Engineer: What is the target, and where does the binder sit?

Analyst: It is a DUF5076 domain-containing protein from Rhodopirellula sp., possibly one domain of a longer chain. The site spans helices and neighbouring loops. All structures and binding effects here come from computer prediction, with no laboratory measurement behind them.

Engineer: The target sequence is MTDHRKQLPRPDRVEKDEYAVEMIRGWIAERGLACSLNLGHWHHNSKLDERHAWGVMMADLARQIAIQLEAVTEQDPKESLKVLVEAMLSELGNDGSSATGNETPADPT

The starting nanobody, numbered sequentially along its chain, is QVQLVETGGGLVQAGGSLRLSCATSGFTFRYSIMGWYRQAPGKERELVASINDIGSTEYADSVKGRFTISRDNAKNTISLEMNSLKPDDTAVYYCNIEFIYRPGRSNWGQGTQVTVSS

A model of the two together, with the target as the first chain:
């Protein structure tokens, strides 16, 4: 029995925009997230700080996930976004929080 | 169609203040980085100040502590408050917006003249 690796189709908007650029390709592989990233896209083509541009694009992705989840889970997109953002901030904060703290990831709202 | 209109330029004595404003239409600030640039005669256009869509700012060293960039998302405007003006600040000041999903495609206003006399 041969398993096919699941690969997502290109979004319809890519087929309609001759200037479309792939920025991220992400897989779950070897028990983790494996990514190809188009680094330098803003650094080489604009005056933008690429770190800020990636941050803006990540926020856009989070919103798209929250919106599209409704068709799958029937959950409210605003609530899904809140859950998603809180989980993300908790994970990022825990990487830097360290050896001994009982640091609770709090929503800074 | 994006349109940018700068206002607030003029003639001012050294040590004085001006407030520039950039009205935008046909554009939202989401996913954008906005800025003020200036160009003196015979020089290249240089960044003065920028602000991104979450409010983070950057300033040229020559204006730090004297200039403040701000934005008003409800009115679709960005502003530059200029204090302690020097003759070296004399230039045409341009508003600029760059959308992150089309890098290198900046939108520029027509510019407003700032002249600082000794």
């Amino acid at each position: 029995m041969t398993d096919h690796r699941k690969q997502l189709p290109r979004p319809d908007r890519v087929e309609k925009d001759e200037y479309a650029v792939e920025m991220i390709r992400g897989w779950i592989a070897e028990r983790g997230l494996a990514c190809s990233l188009n680094l330098g896209h803003w650094h080489h083509n604009s005056k933008l700080d690429e770190r800020h541009a990636w941050g803006v694009m990540m926020a856009d992705l989070a919103r798209q996930i929250a919106i599209q989840l409704e068709a799958v889970t029937e959950q409210d997109p605003k609530e899904s976004l809140k859950v998603l953002v809180e989980a993300m901030l908790s994970e990022l904060g825990n990487d830097g929080s360290s050896a001994t703290g009982n640091e609770t990831p709090a929503d800074p709202t | 169609q994006v349109q940018l209109v700068e206002t607030g330029g003029g003639l001012v004595q050294a040590g004085g203040s001006l407030r520039l404003s950039c009205a935008t239409s046909g554009f939202t600030f989401r996913y954008s980085i906005m800025g003020w640039y200036r160009q003196a005669p015979g020089k290249e256009r240089e960044l003065v100040a920028s602000i991104n869509d979450i409010g983070s700012t950057e300033y040229a060293d020559s204006v730090k502590g004297r200039f403040t960039i701000s934005r008003d998302n409800a009115k679709n405007t960005i502003s530059l408050e200029m204090n302690s003006l020097k003759p070296d600040d004399t230039a045409v000041y341009y508003c600029n917006i760059e959308f992150i999903y089309r890098p290198g495609r900046s939108n520029w206003g027509q510019g407003t003249q700032v002249t600082v006399s000794s």

The first design is D53T/I100E. Binder Asp53 in CDR2 rests on target Val56. Ile100 in CDR3 lies against target Trp42, Leu48, Ala53, Val56 and Met57, with a backbone hydrogen bond to Trp42.

Analyst: Predicted binding is weaker, and no reliable pose emerges. A charge in that hydrophobic patch is probably costly, though the two edits cannot be separated. The start remains the reference, our best design so far.

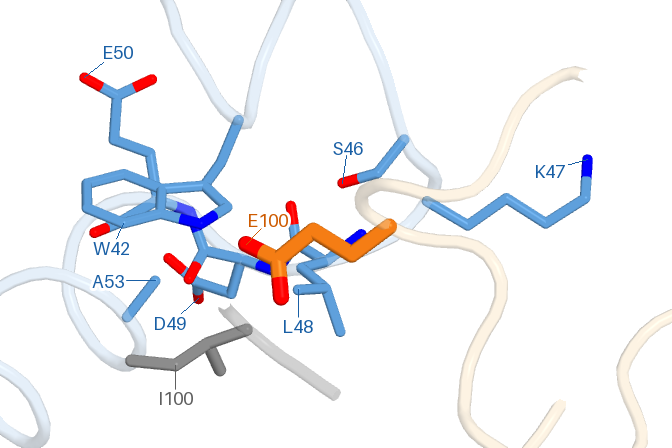
I100E laid onto the earlier pose near target Trp42, Leu48 and Ala53, with the old side chain gray, the new one orange and target residues blue. Only one of the repeated predictions is pictured each time, with dashes for its possible hydrogen bonds; the text follows the consensus of the predictions, so the two can differ.

Engineer: What about Y31L in CDR1? The tyrosine touches target Val56 and Asp60, and hydrogen-bonds to the latter.

Analyst: Predicted binding is about the same. The pose is too uncertain to say what leucine touches.

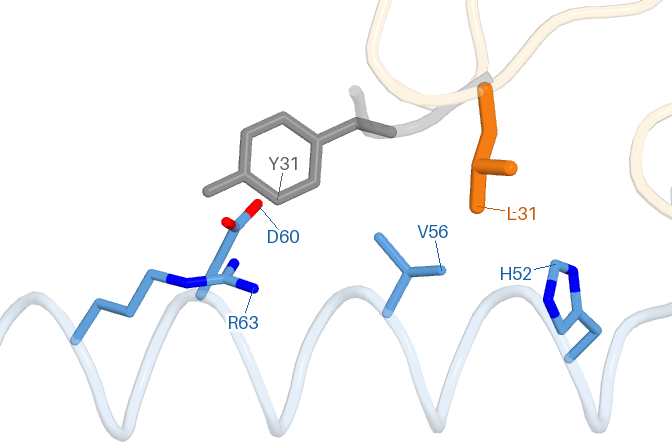
Y31L with target His52, Val56, Asp60 and Arg63.

Engineer: And D53Y, replacing the aspartate that lies on target Val56?

Analyst: No real change is expected. Tyrosine touches target His52 as well as Val56, and binder Tyr37 gains a hydrogen bond to target Lys47, but these bring no evident benefit. The reference stays.

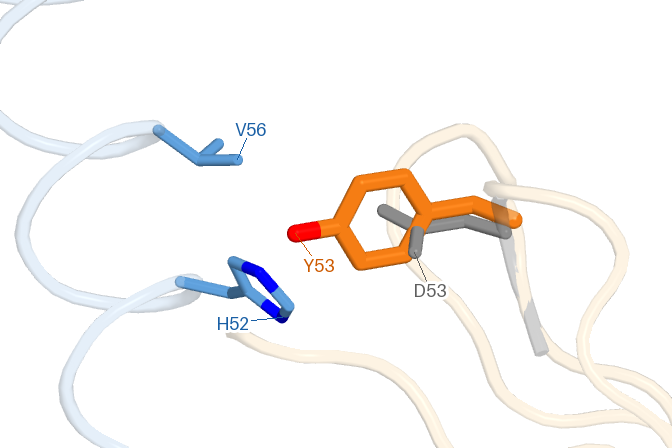
D53Y near target His52 and Val56, with the old binder laid onto the new pose.

Engineer: Next is I33L/I100F. Ile33 in CDR1 touches target Leu48, and Ile100 occupies the hydrophobic patch by Trp42.

Analyst: The pair is expected to help, and this becomes the reference. Leu33 reaches both Lys47 and Leu48 of the target. Phe100 keeps the backbone bond and touches Trp42, Ala53 and Val56. Elsewhere, binder Asn52 hydrogen-bonds to the Lys47 backbone, Glu58 meets Lys47, and Glu98 hydrogen-bonds to target Ser46. A closer fit to that loop may be the reason, though neither edit can take sole credit.

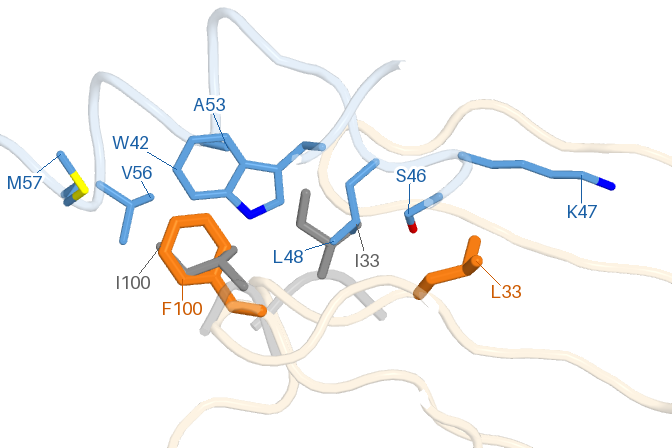
I33L/I100F with target Trp42, Lys47, Leu48, Ala53 and Val56.

Engineer: How does I54L fare? This CDR2 isoleucine sits against target Asp49 and His52.

Analyst: It is expected to be a weaker binder. Leucine touches the same two residues, but binder Asp53 stops packing on Asp49, Glu58 leaves Lys47, and Arg30 comes near the like-charged target Arg63. The different branching may unsettle CDR2, so Ile54 stays.

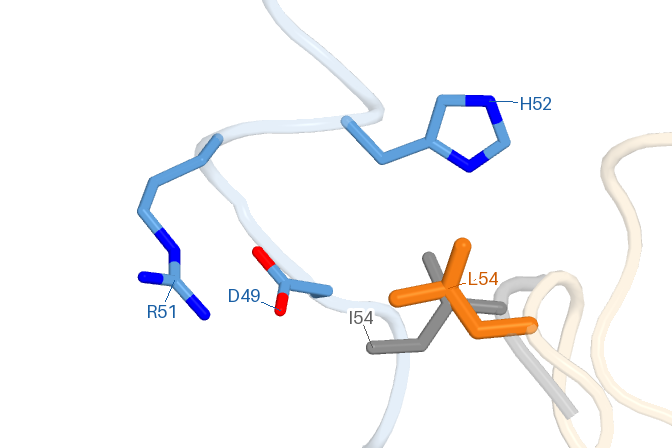
I54L with target Asp49, Arg51 and His52.

Engineer: What happens with S50K? This CDR2 serine only grazes target Lys47.

Analyst: Predicted binding is far weaker, with no dependable pose. A long, positive side chain probably crowds and repels Lys47.

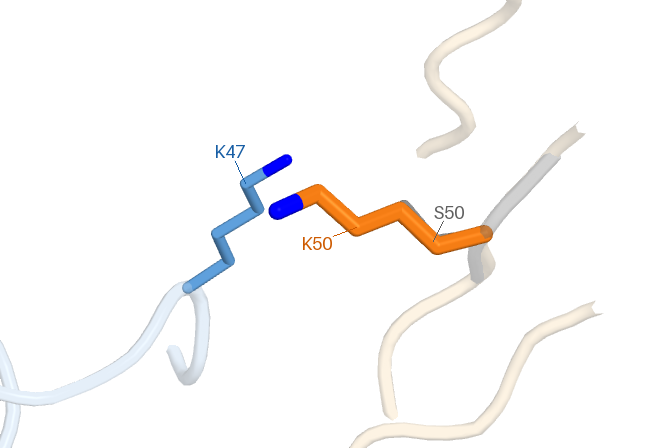
S50K laid onto the earlier pose beside target Lys47.

Engineer: Consider D53E/I54Q. Asp53 now touches target Leu48, Asp49 and His52, hydrogen-bonding to His52 and the Asp49 backbone. Ile54 lies on Asp49 and His52.

Analyst: Predicted binding holds about level, so the reference is unchanged. Glu53 only brushes Leu48 and His52, Gln54 keeps His52, and binder Tyr31 and Leu33 lose contacts. Binder Arg30 gains target Val56 and a salt bridge to Asp60, which may compensate despite the nearby Arg63.

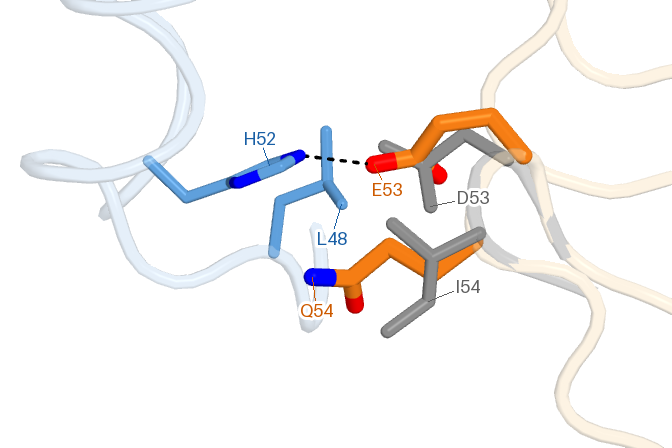
D53E/I54Q near target Leu48 and His52, with the old binder laid onto the new pose.

Engineer: Then Y31F/N52D? Tyr31 now rests on target His52 and Val56, while Asn52 bonds to the Lys47 backbone.

Analyst: Together they are expected to hurt. The pose shifts, with Phe31 on target Val56 and Asp60 and Asp52 hardly reaching His52. Binder Leu33 loses Lys47, and Asp53 loses Leu48 and its bond to Asp49. Aspartate lacks asparagine's hydrogen-bond donor, which could loosen the hold on the loop, but Phe31 may contribute too.

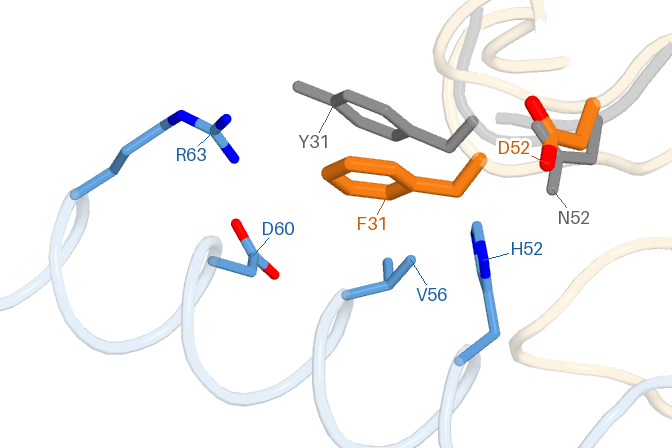
Y31F/N52D near target His52, Val56 and Asp60, with the old binder laid onto the new pose.

Engineer: What about Y31N, replacing the same ring on target His52 and Val56?

Analyst: This is expected to be a stronger binder, and it takes over as the reference. Asn31 touches only Val56, so the contacts do not explain the gain. A small polar residue may simply fit more easily here.

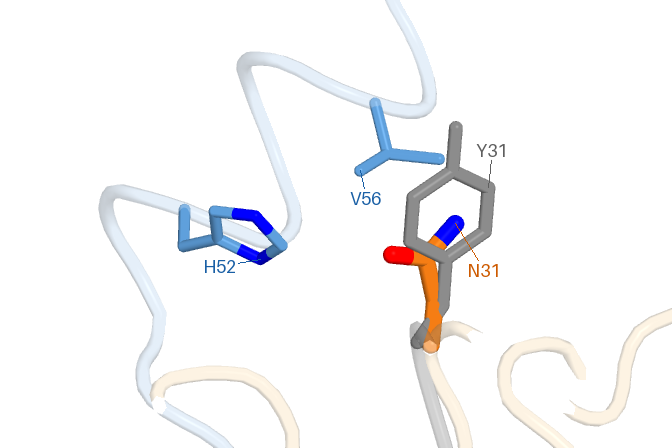
Y31N with target His52 and Val56.

Engineer: In CDR3, take R102E/R105I. Arg102 forms a salt bridge with target Asp17, and Arg105 leans on target Tyr19.

Analyst: Little difference in binding is predicted. Neither new residue holds a lasting contact, which suggests that the arginine contacts add little.

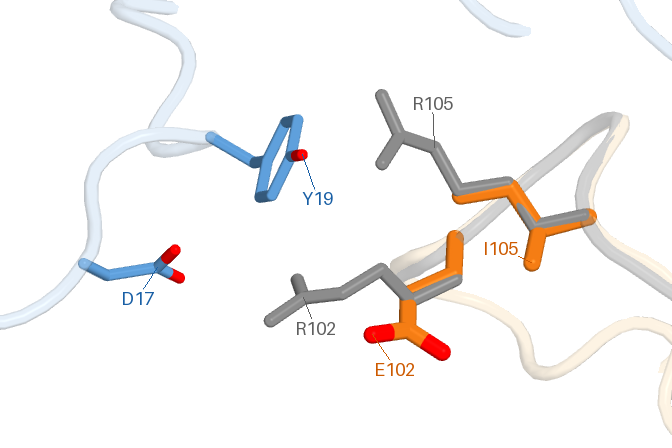
R102E/R105I with target Asp17 and Tyr19.

Engineer: And L33N, where leucine lies against target Lys47 and Leu48?

Analyst: Predicted binding is weaker. Asparagine keeps Lys47 but loses Leu48, while binder Glu98 settles against target Ser46. A short amide is probably a poor partner for that nonpolar surface. Leu33 stays.

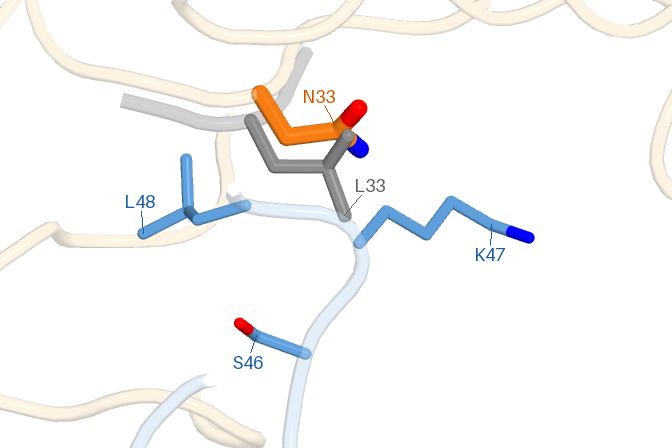
L33N with target Ser46, Lys47 and Leu48.

Engineer: What of R102D/R105I, replacing the arginines that meet target Asp17 and Tyr19?

Analyst: The expected effect is neutral. Both contacts vanish, and even aspartate carries no apparent penalty, perhaps because it can stay clear of Asp17.

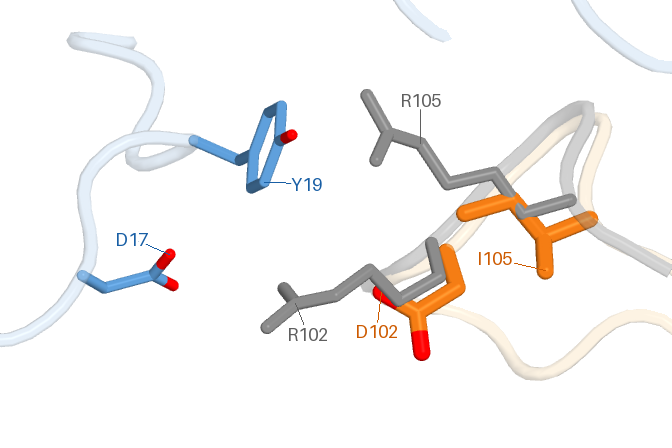
R102D/R105I with target Asp17 and Tyr19.

Engineer: Now F100V. The ring touches target Trp42, Ala53 and Val56, and the backbone bonds to Trp42.

Analyst: The edit is expected to help, making this the reference. Valine keeps the backbone bond and packs only against Ala53, while binder Asn31 gains target His52. A compact hydrophobic group may let the binder seat better, even though it touches less.

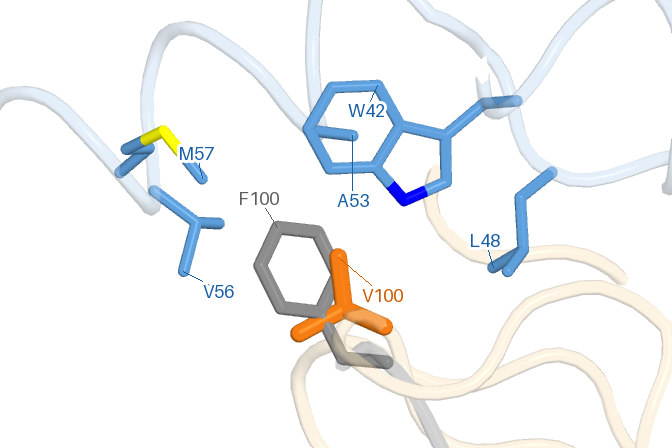
F100V with target Trp42, Leu48, Ala53, Val56 and Met57.

Engineer: How about R105V, changing the arginine on target Tyr19?

Analyst: Predicted binding is essentially unchanged. Valine makes no stable contact, so the touch on Tyr19 seems dispensable.

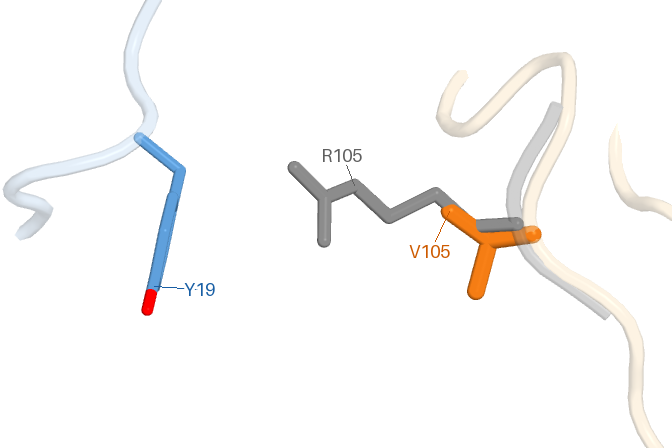
R105V with target Tyr19.

Engineer: And S56R? This CDR2 serine has no persistent target contact.

Analyst: It is expected neither to help nor to hurt. Arginine finds no partner either, presumably staying in solvent.

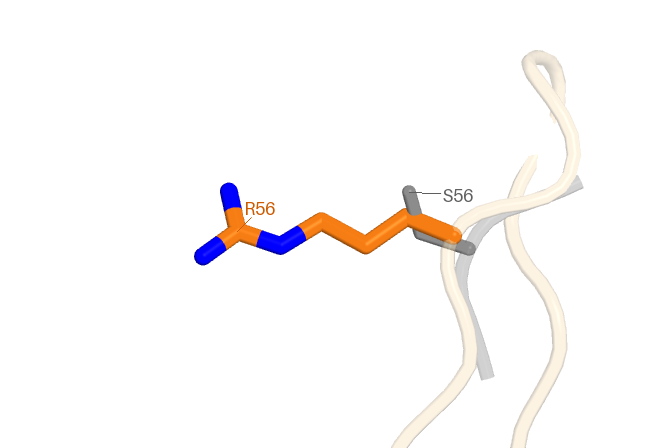
S56R, with no target residue close enough to draw.

Engineer: What does R102S/R105V do to the pair facing target Asp17 and Tyr19?

Analyst: Binding is predicted to stay much the same. Both contacts disappear, again suggesting that neither is central.

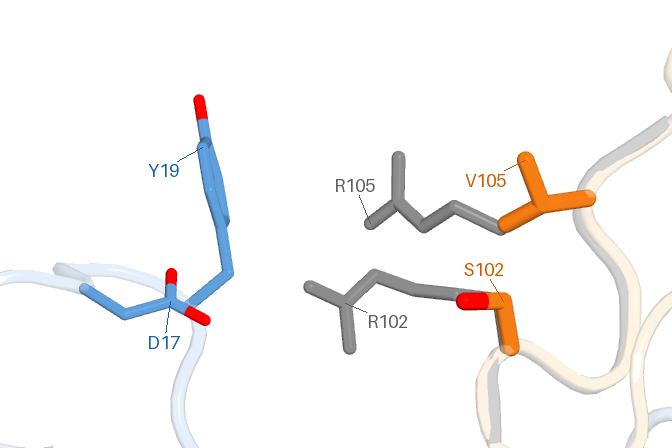
R102S/R105V with target Asp17 and Tyr19.

Engineer: Take R30K in CDR1, where arginine has no steady partner in the reference.

Analyst: No appreciable change is expected. Lysine keeps the charge and likewise holds no lasting contact.

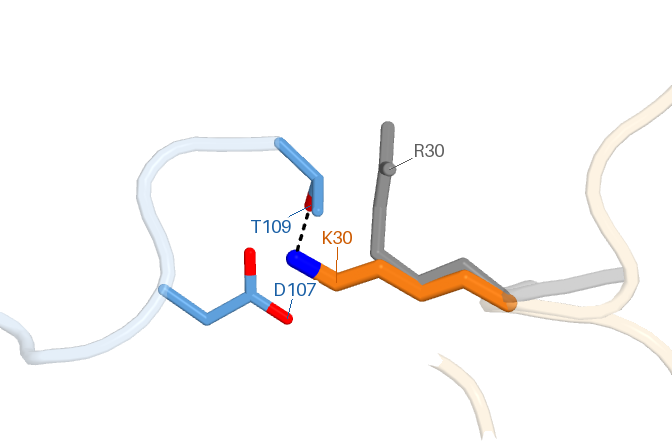
R30K with target Asp107 and Thr109.

Engineer: What about L33Q, at the leucine on target Lys47 and Leu48?

Analyst: It is expected to be a much weaker binder. Glutamine still touches both, but binder Asn31 loses target His52, and Glu98 trades its hydrogen bond to Ser46 for simple contact. As with asparagine, a polar amide seems ill suited here, even when it reaches Leu48.

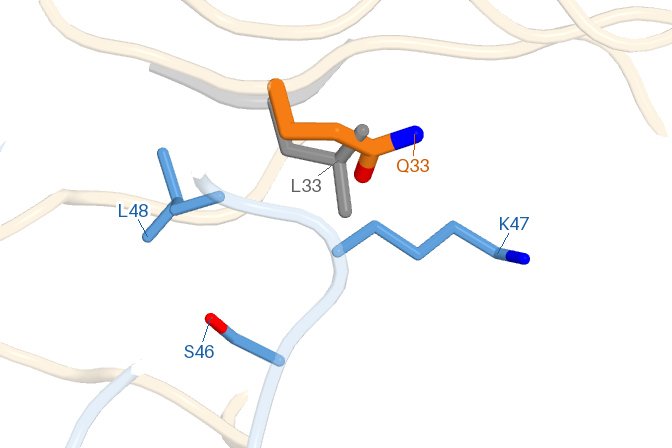
L33Q with target Ser46, Lys47 and Leu48.

Engineer: And T28S, at a CDR1 threonine with no regular target contact?

Analyst: Predicted binding is about equal. Serine also stays off the target, so the lost methyl probably matters little.

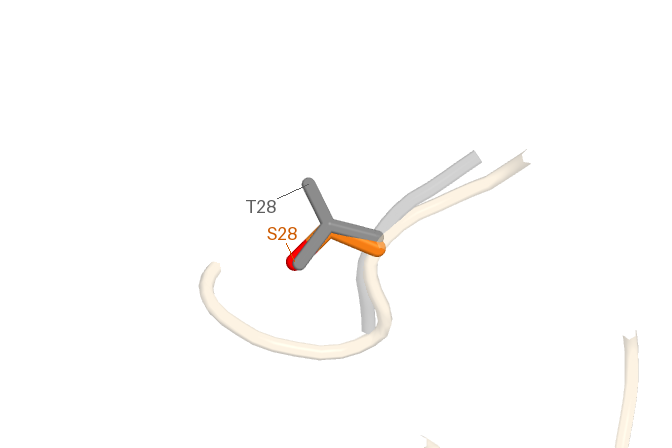
T28S, with no target residue near enough to show.

Engineer: Which design is best overall?

Analyst: The one carrying Y31N/I33L/I100V relative to the start. Its predicted binding is far stronger than the start's, with moderate confidence in the interface.

Its sequence is QVQLVETGGGLVQAGGSLRLSCATSGFTFRNSLMGWYRQAPGKERELVASINDIGSTEYADSVKGRFTISRDNAKNTISLEMNSLKPDDTAVYYCNIEFVYRPGRSNWGQGTQVTVSS

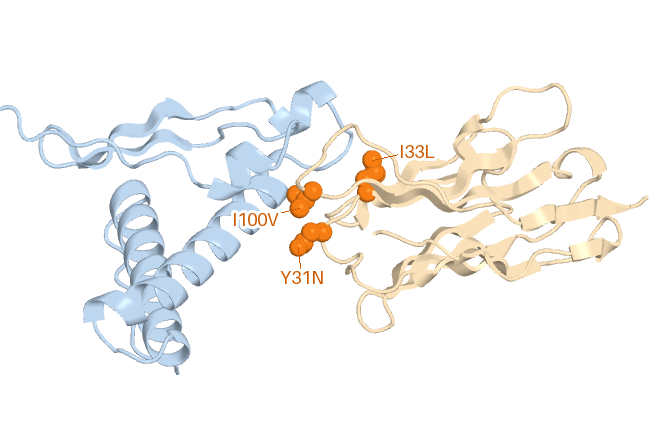
The final complex, target pale blue and binder pale orange, with side chains that differ from the start as orange spheres.

Engineer: So what does this target want from a binder?

Analyst: The predictions favor a close fit to the target's Ser46 to Asp49 loop and adjoining helices. Binder position 33 suits leucine, against Lys47 and Leu48. Position 100 suits a compact hydrophobe such as valine, over Ala53, with its backbone bonded to Trp42. Position 31 suits a small asparagine by His52 and Val56.

Binder Asn52, Asp53, Ile54 and Glu58 hold the target from Lys47 to His52, and Glu98 bonds to Ser46. Binder Tyr101 meets target Met57 and Asp60, Pro103 meets His41 and Trp42, and Gly104 pairs with the Asn45 backbone, although no edit tests those three. Binder positions 28, 30, 56, 102 and 105 tolerate the substitutions tried.

The predictions argue against amides at binder position 33, lysine at 50 and leucine at 54. Less certainly, since each comes with a second edit, they also disfavor an acidic residue at 52 or 100.